The target is a bacterial toxin of the BrnT family: MEYKWDETKNEANIRKHKIDFSDVPAVFKGAMLIDYADRFDYGEDRWIGMGLLYGIVVVVVFTEPGEDTLRIISARKGVATEAESFGYG

The starting binder is an antibody Fv: VH: QVQLVQSGAEVKKPGASVKVSCKAFGYLSKRYYIHWVRQAPGQGLEWVGWIHPKLGLTNYAQKFQGRVTMTRDTSISTAYMELSRLRSDDTAVYYCARLEYSFDKPIKSDYWGQGTMVTVSS VL: DIQMTQSPSSVSASVGDRVTIACRASQSISNNLNWYQQRPGKAPQLLIYAASSLYSGVPSRFSGSGSGTDFTLTINSLQPEDFATYYCQQSWSEEWTFGGGTKLEIK

Backbone model:
Amino acid sequence: MEYKWDETKNEANIRKHKIDFSDVPAVFKGAMLIDYADRFDYGEDRWIGMGLLYGIVVVVVFTEPGEDTLRIISARKGVATEAESFGYG
Amino acid sequence: QVQLVQSGAEVKKPGASVKVSCKAFGYLSKRYYIHWVRQAPGQGLEWVGWIHPKLGLTNYAQKFQGRVTMTRDTSISTAYMELSRLRSDDTAVYYCARLEYSFDKPIKSDYWGQGTMVTVSS
Amino acid sequence: DIQMTQSPSSVSASVGDRVTIACRASQSISNNLNWYQQRPGKAPQLLIYAASSLYSGVPSRFSGSGSGTDFTLTINSLQPEDFATYYCQQSWSEEWTFGGGTKLEIK
């Protein structure tokens, strides 16, 4: 699995959500709940995943530009209802 | 309608590996996983893990971490489960099942393969 | 891990009887509980999802109830085809687990 992102979007994500995309690959290597967002970003399917980053529930928006390649779009801490869905409420 | 067809029975020696296939027929939405469940003779059901067939992402039960690898081939709609370092207590029927999931819908396993008997004996 | 405890491990009953099978989770799982039927030599089949929702094509004599930690499967007016093993399964945590099963036998 290869992970990619736009560094300008990463910088914005760090400012807004305090999560660096370089840490997000760890979320994809653990337990995860994944849904299809049914949105386009440059003609690519958009996915929403819920998983753990260092024991904290996070929500990651990403695309698959190629087989076994994921592009990270955003990552944020999950809200209380999302953490409860993961058994962390 | 979705149908899951699994590979045939296998006999293995302790220490070997086995790779079971699960081919899907019919339309598969982007909102489903293939999960694997095993059942030792006369025993209950035990979850092994799941694979997201489109994305290739996986989650394994802790008991199988380091021994199980789940893969897929999207071109032939087939998921695989490989179990290594086999022992006699890995003797079981291995099922694949479709798991439909979305954040706004309940999780359910509505289509099951026929099962693959894996026998591990010396 | 969330442990799922089913009781009884087996039950004998006659055609026409009402049977209740219990499933208890080691922690709250809200309504994230499925019930499966497995006939001898066959794969499991989904009966109930989300604790109480009847899966398509399942006869209305099957019903599920409960929330949190305590769940039940009820079969009203047993039919010959209902003699099978029943499993509960939680889907709340990241590692899904099954109950130990309840074998329903003809008396």

Binder residues are marked HC (heavy chain) or LC (light chain) and numbered sequentially along each chain; unmarked residues belong to the target. All structures and outcomes here come from computation, not experiment.

The site centres on the target's strand from L33 to Y36, with nearby nonpolar residues such as F28, W47, I48 and F62. HC CDR-H3 lies against this strand, CDR-H2 covers I34 and W47, and LC CDR-L3 reaches A31, E84 and G87. Basic HC side chains pair with the target's D35, D45, E64, E67 and D68. Each round makes a substitution in the current lead, initially the starting design.

HC F103 rests against L33, I34, D35, I48, G49 and M50, and its backbone hydrogen-bonds to D35. What does adding a hydroxyl through HC F103->Y do? It is predicted to diminish binding sharply, so phenylalanine stays. The variant cannot be placed reliably on the target. Plausibly, this largely nonpolar pocket has neither room nor a partner for the hydroxyl.

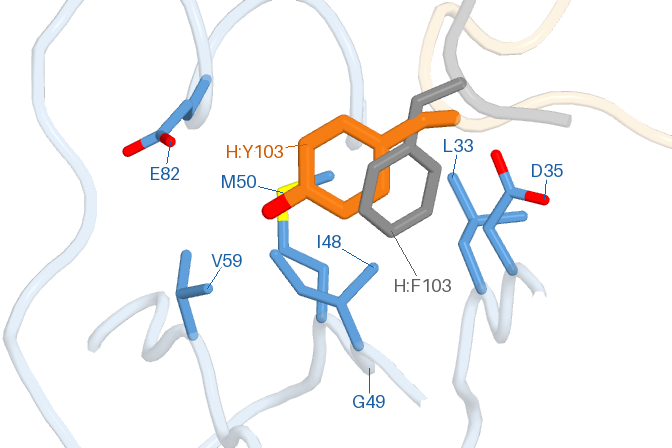
HC F103->Y, with the old side chain in gray, the new one in orange, and target residues including L33, D35, I48 and M50 in blue. Each close-up shows one of several predicted models, with close polar atoms joined by dashes; a bond that most other predictions lack is treated as absent in the text.

In CDR-H2, HC H52 touches I34 and W47. How does the larger ring system of HC H52->W fare? It ranks far lower and is dropped. No dependable complex emerges, perhaps because an indole is too big for the space histidine occupies.

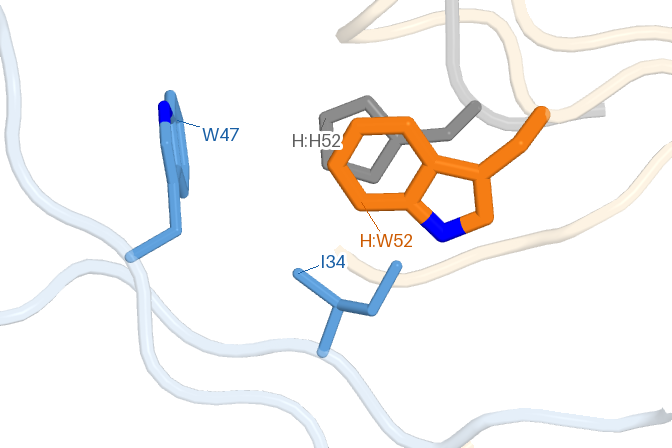
HC H52->W beside target I34 and W47.

HC S109, in CDR-H3, makes no lasting contact with the target. What follows from HC S109->L? The modelled interaction gets much stronger, and this variant becomes the current lead. Leucine makes no lasting contact either, although LC E94 gains a hydrogen bond to Y88 and HC F103 loses touch with G49. These shifts hardly explain so large a gain; leucine may support the loop's shape from within the antibody.

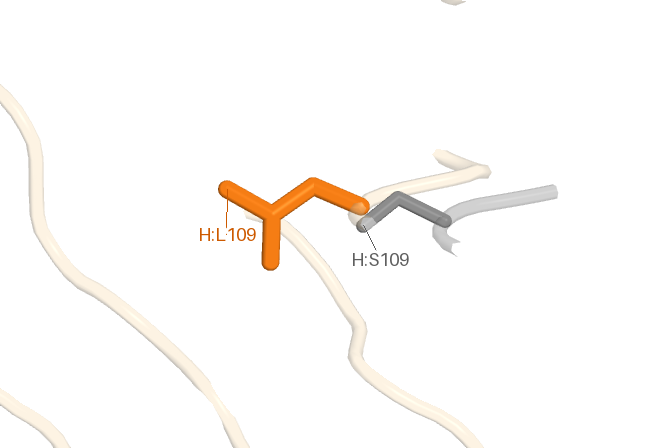
HC S109->L, with no target residue near enough to be drawn.

HC L57, in CDR-H2, lies against M1, F28 and L70. Does exchanging it for its isomer, HC L57->I, matter? Predicted affinity is much lower, and leucine is retained. Isoleucine keeps F28 and L70, loses M1, and reaches I34 and F62. The contacts alone do not explain the drop, but branching next to the backbone may fit poorly here.

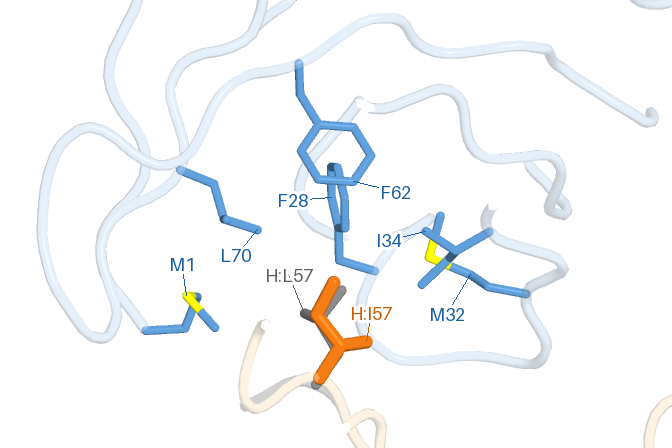
HC L57->I among target M1, F28, I34, F62 and L70.

What if a flexible chain replaces the histidine ring that meets I34 and W47, as in HC H52->M? The variant comes out far behind in the prediction and is set aside, with no trustworthy binding geometry. Taken with tryptophan, this suggests that the position needs histidine's compact shape or its polar nitrogens.

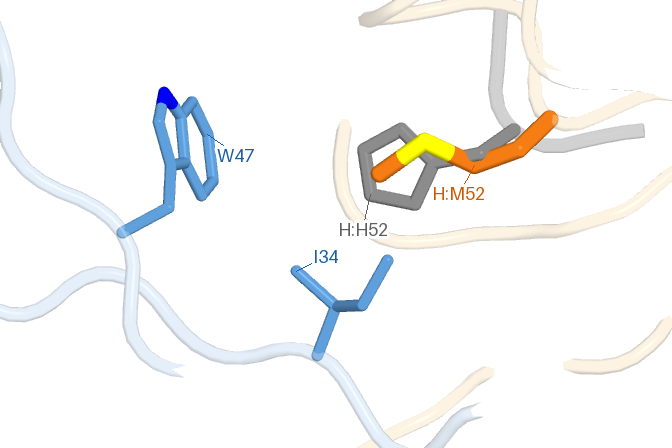
HC H52->M beside target I34 and W47.

HC R31, in CDR-H1, forms a salt bridge with D35. How does another positive residue, through HC R31->K, compare? It ranks about level, and the current lead keeps arginine. Lysine makes the same bridge, while LC W92 picks up a contact with E84. Either cation seems to serve this aspartate.

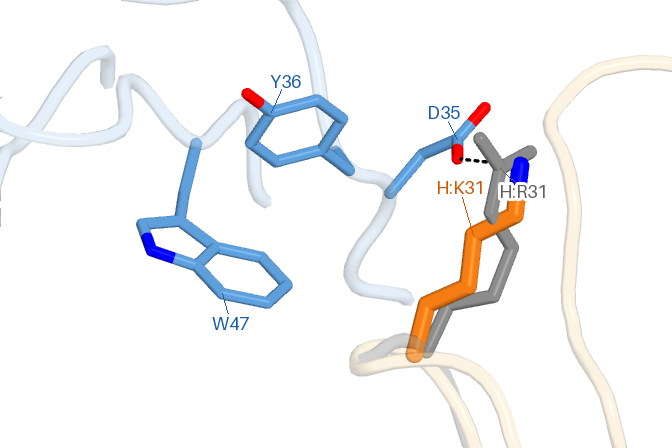
HC R31->K with target D35, Y36 and W47.

HC Y101, in CDR-H3, sits on L33 and I34. What happens when HC Y101->F removes its hydroxyl? The substitution is predicted to boost binding and joins HC L109 in the current lead. Phenylalanine holds both contacts and adds D35, and LC W92 meets E84. A purely nonpolar ring probably settles against the strand more easily, with no hydroxyl to strip of water.

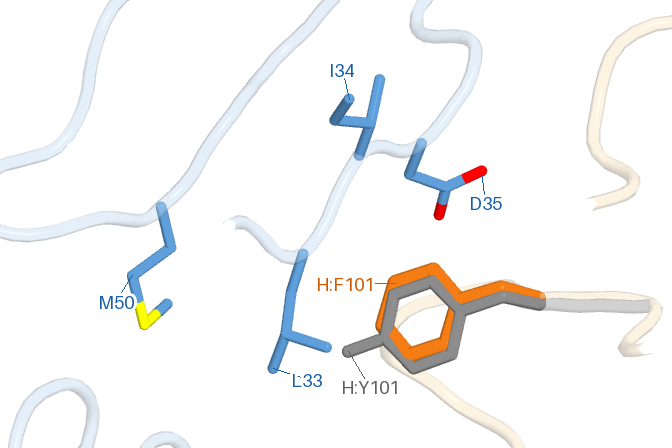
HC Y101->F with target L33, I34, D35 and M50.

HC N59, in CDR-H2, touches the target loop at G30 and A31. What does the negative charge of HC N59->D bring? Predicted affinity is essentially unchanged, so asparagine remains. Aspartate keeps those contacts and hydrogen-bonds to the backbone of A31, while HC F101 loses D35. The new bond may merely offset that loss or the cost of partly burying a charge.

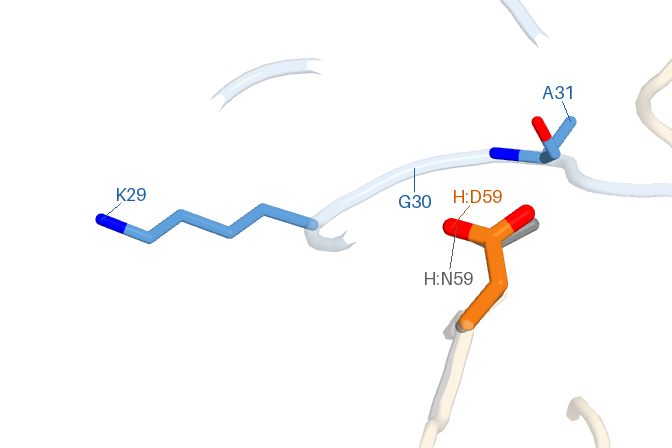
HC N59->D near target K29, G30 and A31.

HC S102, between the two phenylalanines of CDR-H3, only grazes D35. How does a longer polar side chain, HC S102->N, do there? The modelled interaction gets weaker, and serine stays. Asparagine also does no more than brush D35, and neighbouring HC F101 loses its contact with that residue. The extra bulk may nudge the loop while adding nothing of its own.

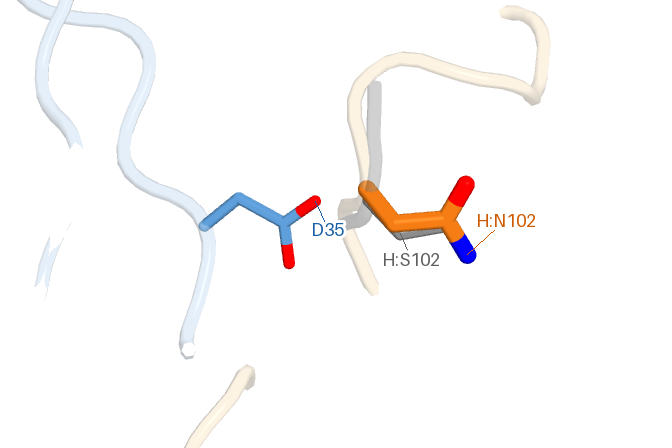
HC S102->N next to target D35.

HC F101 now covers L33, I34 and D35. What comes of HC F101->L, which keeps the position nonpolar but removes the ring? This round's variant ranks far lower and is not kept. Its placement is too uncertain to read contacts from. Since both tyrosine and phenylalanine support a defined complex, a broad aromatic face is probably what this position needs.

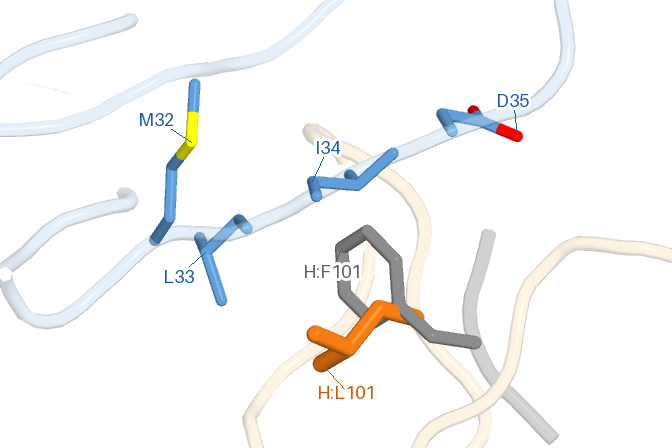
HC F101->L along target M32, L33, I34 and D35.

In CDR-L3, LC E95 has no persistent contact with the target. What is the effect of LC E95->P? It comes out ahead in the prediction and is carried into the current lead. Proline has no persistent contact either; HC W50 and HC N59 lose A31, and LC E94 loses its hydrogen bond to Y88. The contacts therefore do not account for the gain. Proline may stiffen the loop, or removing a negative charge may help against an acidic target.

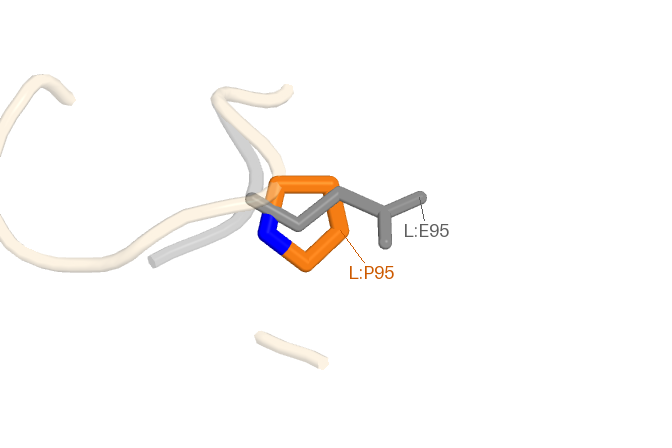
LC E95->P, with no target residue close enough to appear.

In the current lead, HC F103 contacts L33, D35, I48 and M50, with its backbone bonded to D35. How does the aliphatic substitution HC F103->I compare? Predicted affinity is lower, so phenylalanine remains. Isoleucine preserves the backbone bond and still touches D35 and I48, and LC E94 gains a backbone hydrogen bond to Y88, but the contacts with L33 and M50 are gone. The shorter side chain apparently cannot span the pocket.

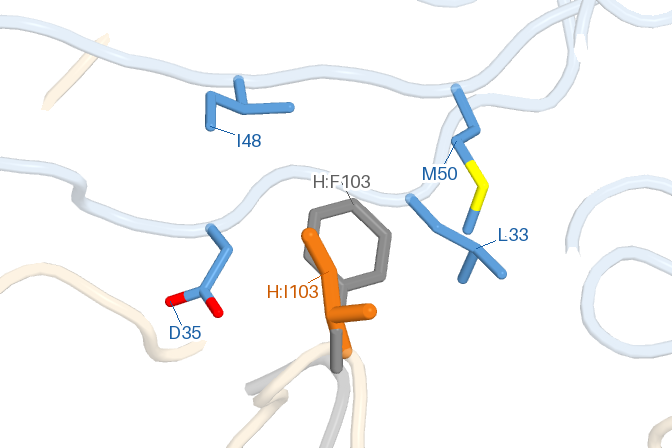
HC F103->I among target L33, D35, I48 and M50.

HC L57 still lies against M1, F28 and L70. What does an aromatic ring do there, through HC L57->Y? The modelled interaction gets much weaker, and the substitution is dropped. Tyrosine keeps those partners and adds I34 and F62, and HC R31 gains a hydrogen bond to the backbone of Y36. However, HC W50 loses M32, and the salt bridges from HC K54 to E64 and HC R72 to D68 break. The ring may displace its neighbours; with the isoleucine result, this points to a patch that suits leucine's particular shape.

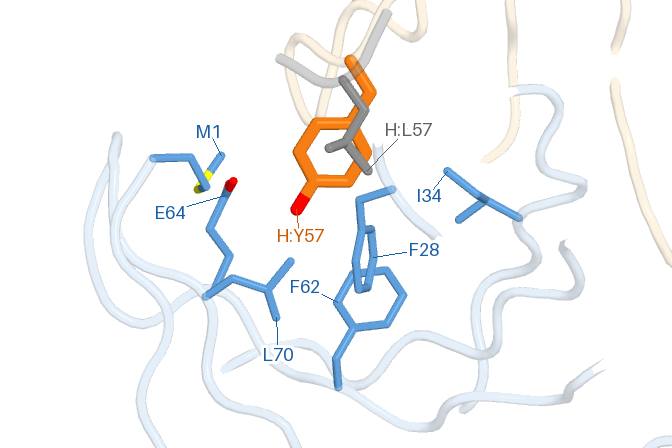
HC L57->Y among target M1, F28, I34, F62, E64 and L70.

HC L55, in CDR-H2, touches I34, W47, F62 and the acidic E64. How does a positive charge fare there, through HC L55->K? It is predicted to diminish binding greatly, and leucine stays. No reliable bound arrangement is found. Burying a charge among nonpolar residues likely costs more than any pairing with E64 could repay.

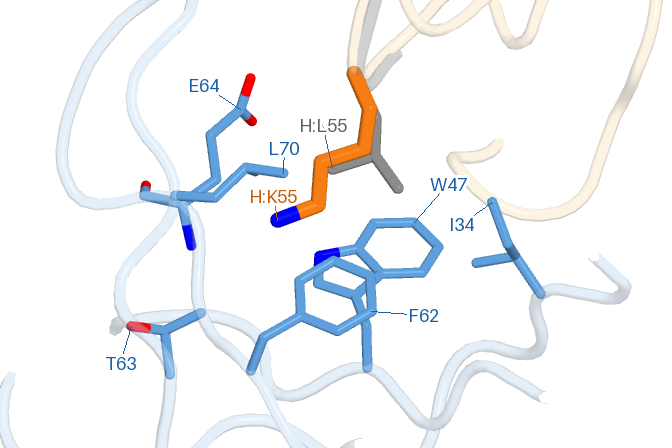
HC L55->K, laid onto the earlier design's pose, with target I34, W47, F62 and E64.

HC R31 now makes its salt bridge to D35 and also leans on Y36. What happens when HC R31->Q takes away the charge? The prediction is about even, and arginine is kept. Glutamine hydrogen-bonds to D35 and still touches Y36. Together with lysine, this suggests that a long hydrogen-bond donor is enough here, charged or not.

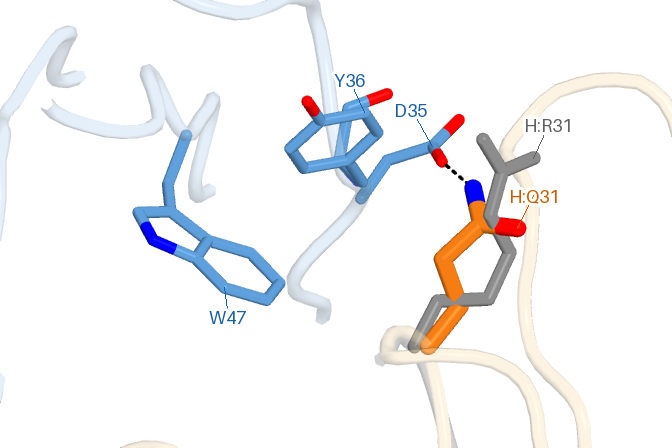
HC R31->Q with target D35, Y36 and W47.

The best design overall carries HC Y101->F / HC S109->L / LC E95->P. It ranks far higher than the start, and its interface is predicted with confidence.

Its sequence is: VH: QVQLVQSGAEVKKPGASVKVSCKAFGYLSKRYYIHWVRQAPGQGLEWVGWIHPKLGLTNYAQKFQGRVTMTRDTSISTAYMELSRLRSDDTAVYYCARLEFSFDKPIKLDYWGQGTMVTVSS VL: DIQMTQSPSSVSASVGDRVTIACRASQSISNNLNWYQQRPGKAPQLLIYAASSLYSGVPSRFSGSGSGTDFTLTINSLQPEDFATYYCQQSWSEPWTFGGGTKLEIK

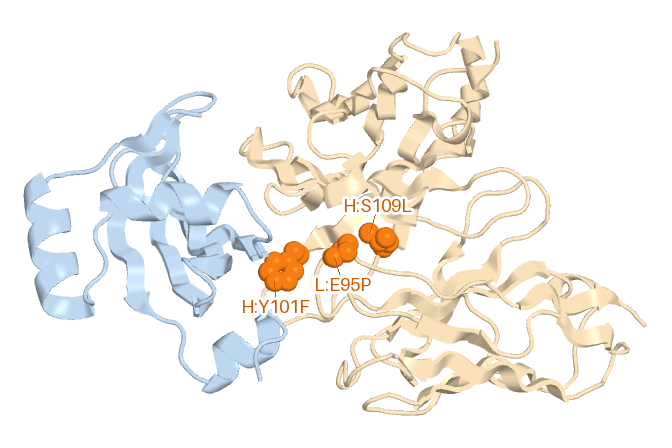
The whole final complex, with the target in pale blue, the binder in pale orange, and the side chains that differ from the start as orange spheres.

What, then, does this target want from a binder? The predictions favor closely fitted, mostly nonpolar side chains around its L33 to D35 strand and the adjoining hydrophobic surface: phenylalanine at HC 101 and HC 103, histidine at HC 52, and leucine at HC 55 and HC 57. Around this core, HC 31 can meet D35 with arginine, lysine or glutamine. The model also shows HC Y33 bonding to the target backbone and salt bridges from HC K30, HC K54 and HC R72, though no round tests these. Away from direct contact, the predictions favor leucine at HC 109 and proline at LC 95, possibly as supports for their loops.

They disfavor a hydroxyl on either core phenylalanine, especially HC F103, and an aliphatic replacement for either ring. They also go against lysine at HC 55, asparagine at HC 102, and the changes of shape tried at HC 52 and HC 57. On this surface, touching more target residues does not by itself raise predicted affinity; how well the side chain fits appears to matter more.